The surface we are looking at is mostly helical, with nonpolar side chains such as leucine and isoleucine lying among polar and charged ones. It belongs to our target, a bacterial polymerase beta nucleotidyltransferase domain-containing protein, and covering it is a three-helix minibinder of 71 residues. Every structure and binding outcome here is a computed prediction, with nothing measured in an assay.

The target sequence: MIRRYQGKLSKILKENRVVLVYLFGSEARGASHKESDVDIGVLFTKKVNPKDYLKLEGKLISFFSEIYPKKEINIVNLNISSPLLKQVAILEGKILYQKSDLIRILFQIQTLHKYEDYLHLSNIYNQFLDLKLKTL

The starting binder: SDEMRDELISILNNAKSKEEAKAGFLRVVKKENKRRGIGEPSPYQQQAIKLVTVVFGSIYELVQKEIAAAQ

A model of the two together, with the target as the first chain:
């Protein structure tokens, strides 16, 4: 993240009701997205009407194009993306912005819930739940 | 188990970095799997373990922030 844009970034993200932003590289998706592509995952607050997503995404493309002027900006809406794409953002991405540590952790746990139906690692899951209750 | 839980809490309090905390978590998971006779994780289970490990690292960061704020 470019330091000279940090204040503007936080303000614009808050004004557009964004609570979490991941940066992840286009090379993770394939060679067709050379050095010109920037993938940015954004999570909007639940208060945003889904009908407004395209408008808000357009504003974010304009902003990130200022930060990365020679790059193609791809906005990934994490509210409606597949569990697999959320997982890629979490495992391979870098946090550009988070409103709070709790919001980030809750998004990670939401994404983990995909695996709950397929995992019979009850001991690990139970220990994780116990830790969540005692530390948060 | 109480022993596993205590070990994880100790890691959260005492690990010196997120990377150390995640490595400790993975060792606890492997020890528990061996005790239960559970074999090698499938590719699906490997992804689940990666995600749980990231969550544990995030909780470590939150715990360390709380400790720092209390000082």
């Amino acid at each position: 993240m470019i330091r000279r844009y940090q204040g503007k970034l936080s303000k614009i993200l808050k004004e557009n009701r964004v609570v979490l932003v991941y940066l992840f590289g286009s090379e993770a998706r394939g060679a067709s997205h050379k050095e010109s592509d920037v993938d940015i995952g954004v999570l909007f607050t639940k208060k945003v009407n889904p009908k407004d997503y395209l408008k808000l995404e357009g504003k974010l493309i304009s902003f990130f194009s200022e930060i990365y002027p020679k790059k193609e900006i791809n906005i990934v809406n994490l509210n409606i993306s597949s569990p697999l794409l959320k997982q890629v953002a979490i495992l391979e991405g870098k946090i550009l912005y988070q409103k709070s540590d709790l919001i980030r952790i809750l998004f990670q746990i939401q994404t983990l819930h995909k695996y709950e139906d397929y995992l019979h690692l009850s001991n690990i899951y139970n220990q994780f739940l116990d830790l969540k209750l005692k530390t948060l | 188990s109480d022993e596993m839980r205590d070990e994880l809490i100790s890691i959260l309090n005492n690990a010196k970095s997120k990377e150390e905390a995640k490595a400790g978590f993975l060792r606890v998971v492997k020890k528990e799997n061996k005790r239960r006779g559970i074999g090698e994780p499938s590719p699906y289970q490997q992804q689940a373990i990666k995600l749980v490990t990231v969550v544990f690292g995030s909780i470590y960061e939150l715990v360390q922030k709380e400790i720092a704020a209390a000082q």

Each design mutates the best binder so far, which we call the baseline.

## Design 1: positions 5 and 8

We change the binder's first helix: arginine 5 to glutamine and leucine 8 to valine. The predicted outcome for binding is a decline.

Gln5, like the arginine, only grazes the target. The shorter Val8 trades the target's Leu131 for Ile124, and the binder's Gln47 loses its hydrogen bond to target Gln87. Shortening these side chains may seat the helix less well. We keep the starting binder.

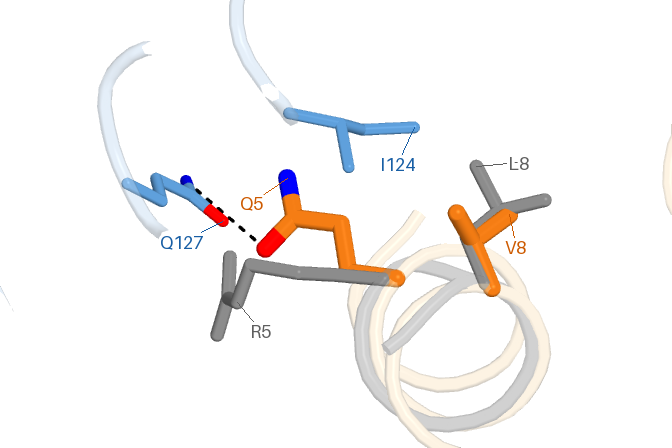
Arginine 5 to glutamine and leucine 8 to valine near target Ile124 and Gln127, with the old binder laid onto the new pose, old side chains gray, new ones orange and target residues blue. Here and below, any dashes link polar atoms that lie close in one sampled model; only those that persist from model to model count as bonds in the text.

## Design 2: positions 4 and 52

Predicted affinity following methionine 4 to glutamate and valine 52 to leucine turns out higher.

In helix 3, Val52 rests on the target's Leu112, while the longer leucine also reaches Phe128. Glu4 gives up methionine's packing on target Gln127 and makes only light contact. Extra nonpolar packing is a plausible explanation, though we cannot separate the mutations. Both enter the baseline.

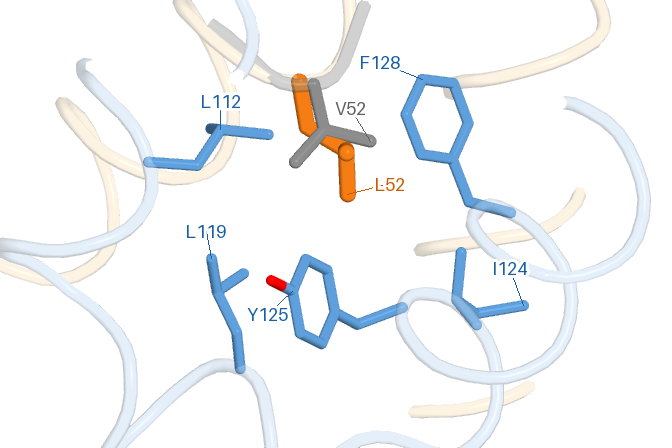
Valine 52 to leucine, with target Leu112, Tyr125 and Phe128.

## Design 3: positions 47, 51 and 56

Compared with the baseline, the binder carrying glutamine 47 to threonine, leucine 51 to tyrosine and phenylalanine 56 to tyrosine shows a large predicted loss of affinity.

Thr47 lacks glutamine's hydrogen bond to target Gln87. Tyr51 keeps leucine's partners and even adds a hydrogen bond to target Thr111, while Tyr56 stays on target Phe128. But the binder shifts, and its Leu52 leaves target Leu112. The ring at 51 may be too bulky to fit without disturbing its neighbors.

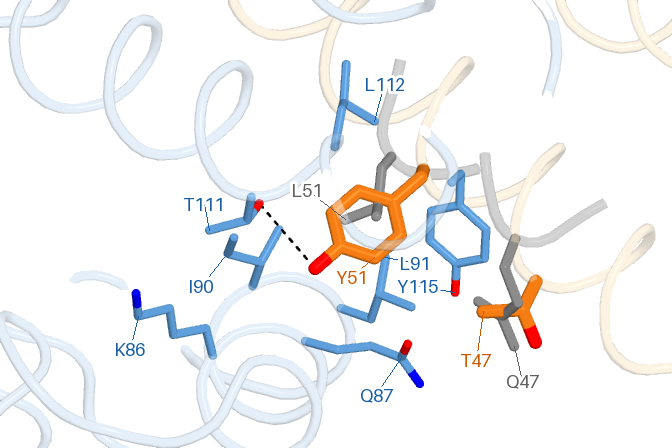
Leucine 51 to tyrosine and glutamine 47 to threonine, with target Gln87, Ile90, Leu91, Thr111 and Tyr115.

## Design 4: positions 4, 36 and 52

Now we make glutamate 4 to methionine, arginine 36 to glutamine and leucine 52 to histidine. The predicted outcome is essentially no change.

In helix 2, Gln36 loses arginine's hydrogen bond to the backbone of target Leu121. As the binder repositions, Met4 packs on the target's Leu119 and Leu121, and His52 keeps Leu112 while hydrogen bonding to Tyr125. Gains and losses seem to cancel, and the baseline stands.

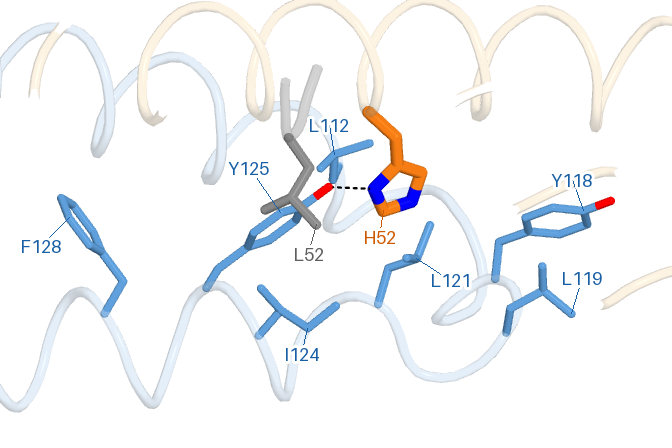
Leucine 52 to histidine, with target Leu112, Leu121 and Tyr125.

## Design 5: positions 29 and 44

After valine 29 to tryptophan and tyrosine 44 to glutamine, computed affinity is much lower.

Val29, in helix 2, packs on target Ile124, but the big tryptophan merely brushes Tyr118. Tyr44, early in helix 3, lies against the target's Tyr115 and hydrogen bonds to the backbone of Lys114; glutamine retains only a faint touch on Tyr115. Either loss of packing could be responsible.

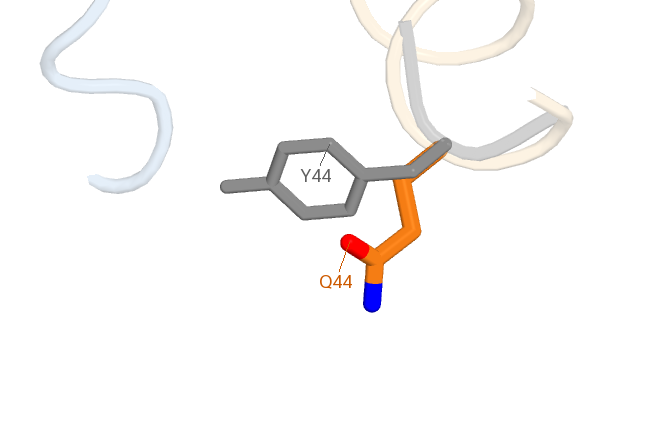
Tyrosine 44 to glutamine, with the old binder laid onto the new pose and no target residue near enough to draw.

## Design 6: positions 51 and 61

Against the baseline, the binder with leucine 51 to phenylalanine and glutamate 61 to glutamine shows a steep drop in predicted affinity.

Neutral Gln61 cannot form glutamate's salt bridge with target Arg104. Phe51 gains the target's Thr111 and Leu112 but leaves Tyr115, and the binder moves, taking its Val54 off target Ile90. As in design 3, a ring at 51 accompanies a displaced binder, although the lost charge may matter too.

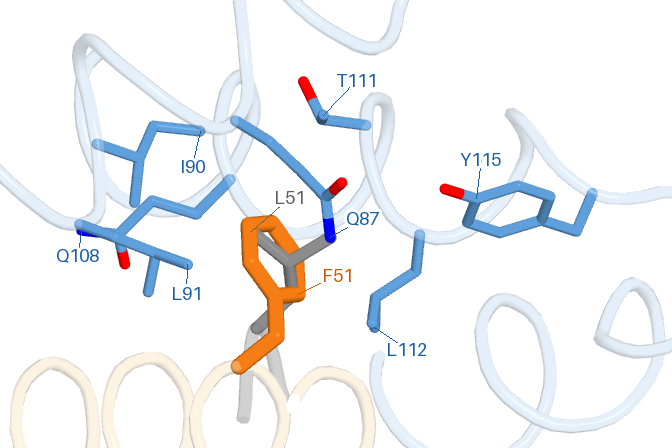
Leucine 51 to phenylalanine, with target Gln87, Ile90, Leu91, Thr111 and Leu112.

## Design 7: positions 5 and 12

Back in helix 1, we make arginine 5 to asparagine and leucine 12 to isoleucine. The predicted result is a large decline.

Arg5 packs on target Lys134 despite their like charges, whereas Asn5 only skims Asn123. Ile12 loses leucine's light touch on target Leu131. Farther off, the binder's Leu51 loses target Gln87 and Leu91, so the effect may spread beyond the mutated helix.

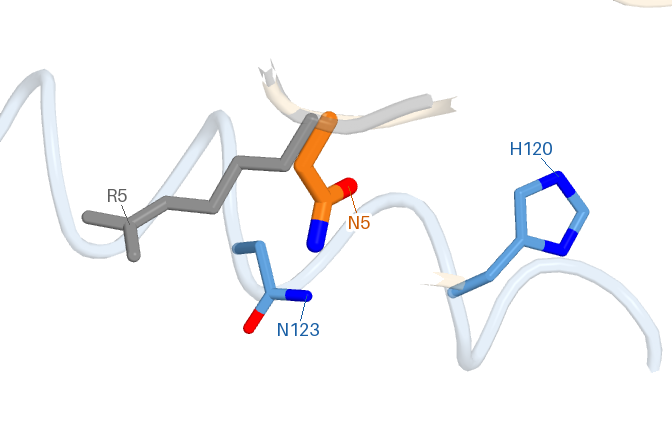
Arginine 5 to asparagine near target His120 and Asn123, with the old binder laid onto the new pose.

## Design 8: positions 50 and 55

Modelled affinity following lysine 50 to leucine and valine 55 to methionine turns out far lower.

In the baseline, Lys50 hardly reaches target Leu91, while Val55 nestles among the target's Gln108, Ile109 and Phe128. The variant has no reliable placement, so we cannot read new contacts. Methionine may simply be too long for that space.

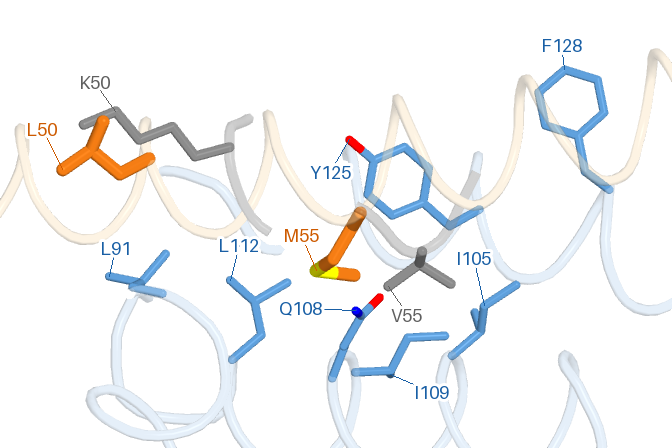
Valine 55 to methionine and lysine 50 to leucine, with target Leu91, Gln108, Ile109 and Phe128.

## Design 9: positions 36 and 58

Relative to the baseline, the binder carrying arginine 36 to leucine and serine 58 to tyrosine is predicted to lose a great deal of affinity.

Little Ser58 sits against the target's Ile105 and hydrogen bonds to Gln108. Tyrosine could crowd that spot, and leucine's side chain cannot supply Arg36's hydrogen bond. Both are inferences, since the variant's position is uncertain.

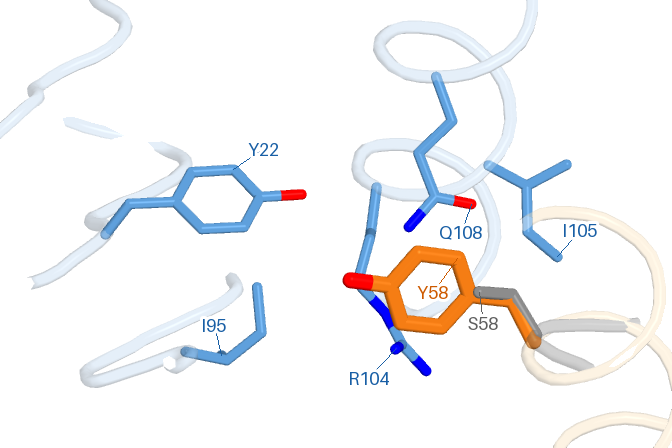
Serine 58 to tyrosine near target Arg104, Ile105 and Gln108, with the variant laid onto the earlier pose.

## Design 10: positions 5, 36 and 54

Here the mutations are arginine 5 to glutamate, arginine 36 to histidine and valine 54 to glutamine. The computed outcome is a severe decline.

You might expect Glu5 to suit the target's positive Lys134, but no trustworthy complex emerges to show a pairing. We have also put a polar group where Val54 meets target Ile90, and replaced the hydrogen-bonding Arg36. The cause remains unresolved.

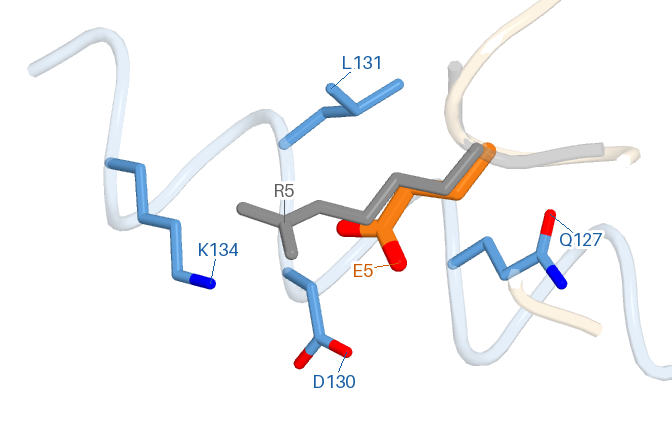
Arginine 5 to glutamate near target Leu131 and Lys134, with the variant laid onto the earlier pose.

## Design 11: positions 36, 52 and 59

With arginine 36 to leucine, leucine 52 to lysine and isoleucine 59 to threonine, predicted affinity comes out much lower.

Lys52 forms a salt bridge with the target's Glu116 and keeps Leu112, but gives up Phe128. Thr59 loses isoleucine's packing on target Ile105 and Phe128, Leu36 has no lasting contact, and the binder shifts. The new charge pair apparently cannot make up for these losses.

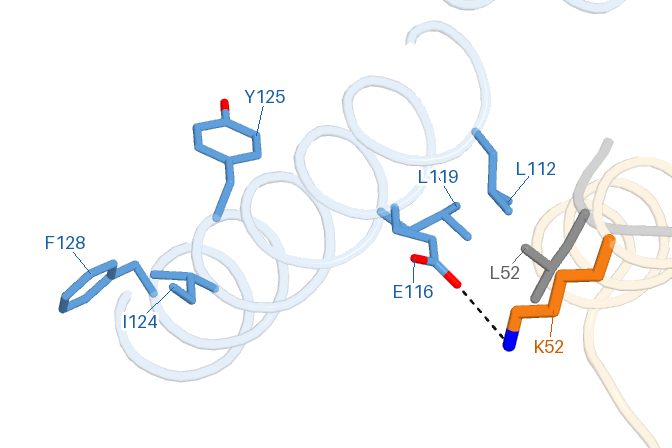
Leucine 52 to lysine, with target Leu112, Glu116 and Phe128.

## Design 12: positions 45 and 66

Compared with the baseline, the binder bearing glutamine 45 to tyrosine and glutamate 66 to aspartate shows a large loss of modelled affinity.

Tyr45 packs on target Tyr118, as glutamine does. Asp66 gains a salt bridge with target Lys132, where glutamate has no stable partner. The binder's Ile59 does leave target Ile105, but the contacts hardly explain so big a drop.

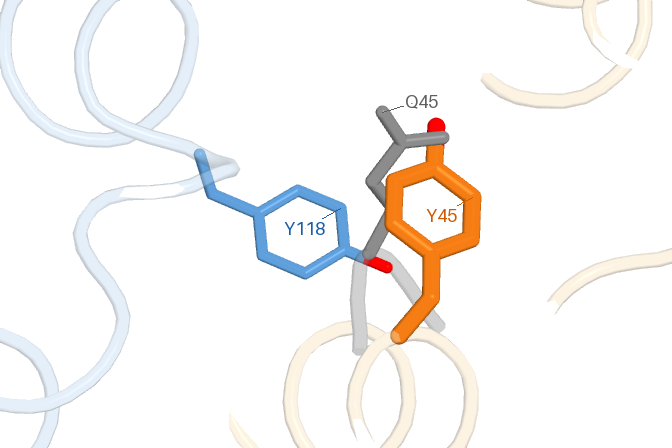
Glutamine 45 to tyrosine, with target Tyr118.

## Design 13: positions 44 and 48

We next change tyrosine 44 to phenylalanine and alanine 48 to leucine. The predicted outcome is a sharp decline.

Phenylalanine lacks the hydroxyl available for bonding to target Lys114. Ala48 fits against the target's Tyr115 and Tyr118, where leucine may find too little room. Without a dependable model of the complex, we cannot tell which matters.

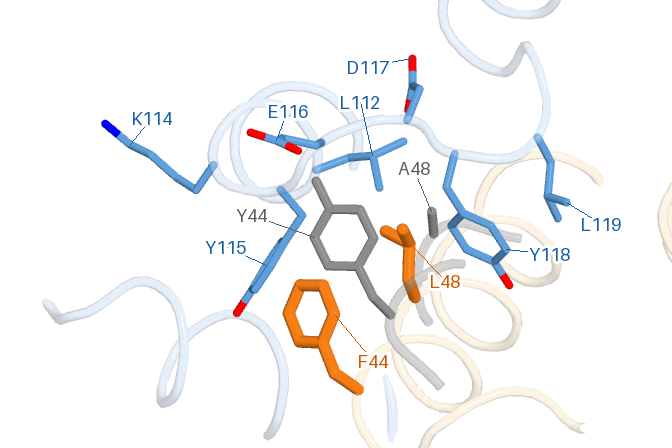
Alanine 48 to leucine and tyrosine 44 to phenylalanine, with target Lys114, Tyr115 and Tyr118.

## Design 14: positions 56 and 65

Computed affinity following phenylalanine 56 to tyrosine and lysine 65 to phenylalanine is far lower.

Lys65 forms a salt bridge with target Asp101, which phenylalanine cannot do, and Tyr56 adds a hydroxyl to a ring that packs on target Phe128. Either could be costly, but the variant cannot be placed with confidence.

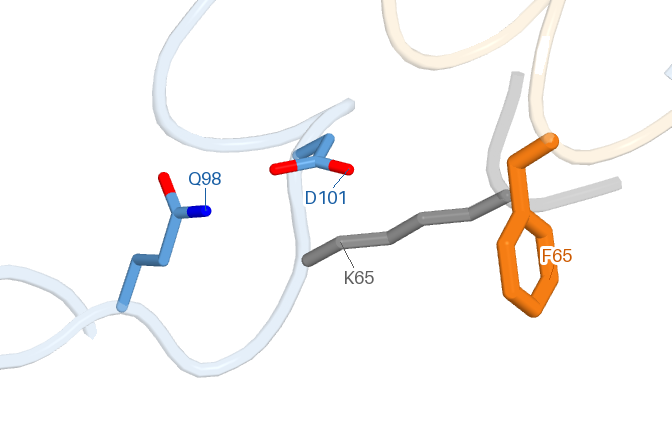
Lysine 65 to phenylalanine, with target Gln98 and Asp101.

## Design 15: positions 12, 13 and 55

In comparison to the baseline, the binder carrying leucine 12 to phenylalanine, asparagine 13 to glutamine and valine 55 to threonine shows a predicted gain in affinity.

Threonine is about valine's size, but adds a hydrogen bond to the target's Gln108 and now packs on Leu112 and Tyr125. Phe12 reaches target Phe128, while position 13 stays off the interface. The binder shifts, and its Glu4 hydrogen bonds to target His120. Positions 12 and 55 both plausibly contribute, and all three mutations carry forward.

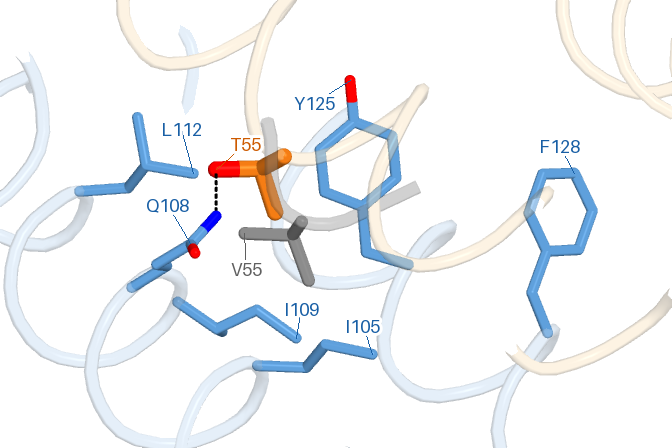
Valine 55 to threonine, with target Gln108, Leu112 and Tyr125.

## Design 16: positions 50 and 67

In helix 3, we make lysine 50 to glutamine and isoleucine 67 to lysine. The predicted outcome for binding is an improvement.

Gln50 packs on target Leu91, as lysine does in this baseline. Ile67 has no steady partner, but Lys67 lies along the target's Lys134 and hydrogen bonds to the backbone of its last residue, Leu136. The binder's Leu62 and Val63 also gain packing nearby, suggesting a better-anchored helix end. Both mutations join the baseline.

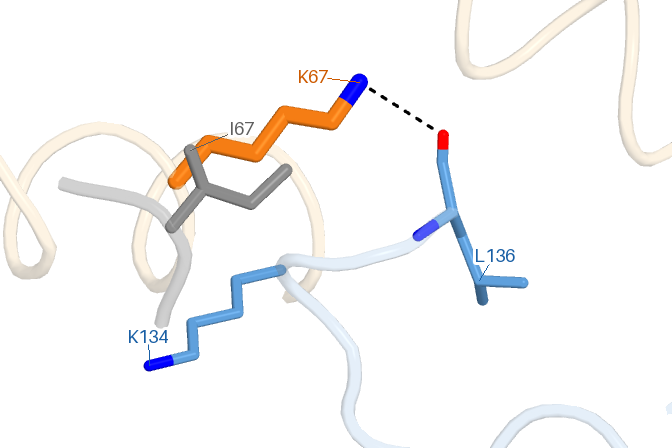
Isoleucine 67 to lysine, with target Lys134 and Leu136.

## Design 17: positions 8 and 44

Predicted affinity following leucine 8 to methionine and tyrosine 44 to leucine turns out about the same.

Met8 takes over leucine's packing on target Phe128. Leu44 stays on the target's Tyr115 without the hydrogen bond to Lys114, which suggests that bond is dispensable here. We keep the baseline.

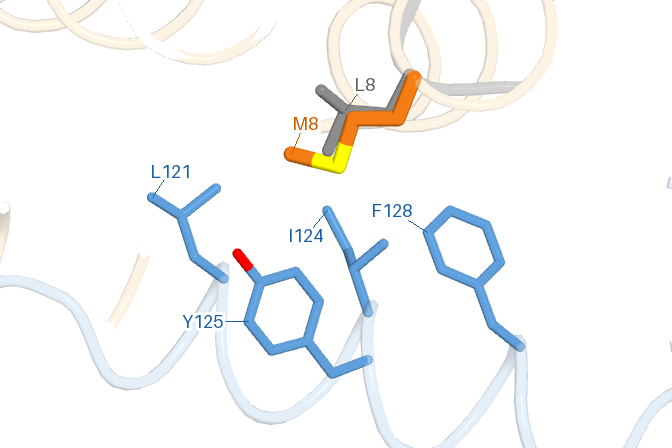
Leucine 8 to methionine, with target Ile124, Tyr125 and Phe128.

## What this target wants

The best binder is design 16, with a confidently modelled interface and far better predicted binding than the start.

Its sequence: SDEERDELISIFQNAKSKEEAKAGFLRVVKKENKRRGIGEPSPYQQQAIQLLTVTFGSIYELVQKEKAAAQ

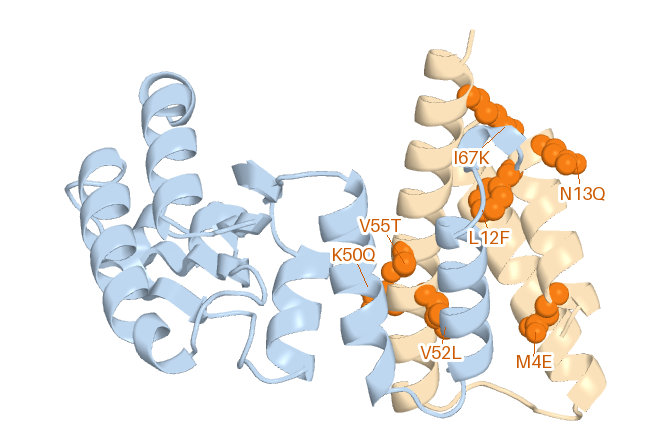
The final complex, with the target pale blue, the binder pale orange and side chains that differ from the start as orange spheres.

Because mutations came in groups, single-position lessons are inferences. The predictions favor an interface carried by binder helix 3, with closely fitted nonpolar side chains: alanine at 48 against target Tyr115 and Tyr118, leucines at 51 and 52 around Leu112, valine at 54 on Leu91, and isoleucine at 59 on Ile105 and Tyr125. Position 44 accepts tyrosine or leucine against target Tyr115. Helix 1 covers target Phe128 with Arg5, Phe12 and leucine or methionine at 8.

They also favor small hydroxyl side chains, Thr55 and Ser58, facing target Gln108, along with Lys65 opposite target Asp101 and Lys67 at the target's tail.

The predictions argue against rings at 51, extra bulk at 48, 55 or 58, and replacing Arg5 with shorter polar residues. A new hydrogen bond or salt bridge seems worth having when the surrounding nonpolar surface stays well packed.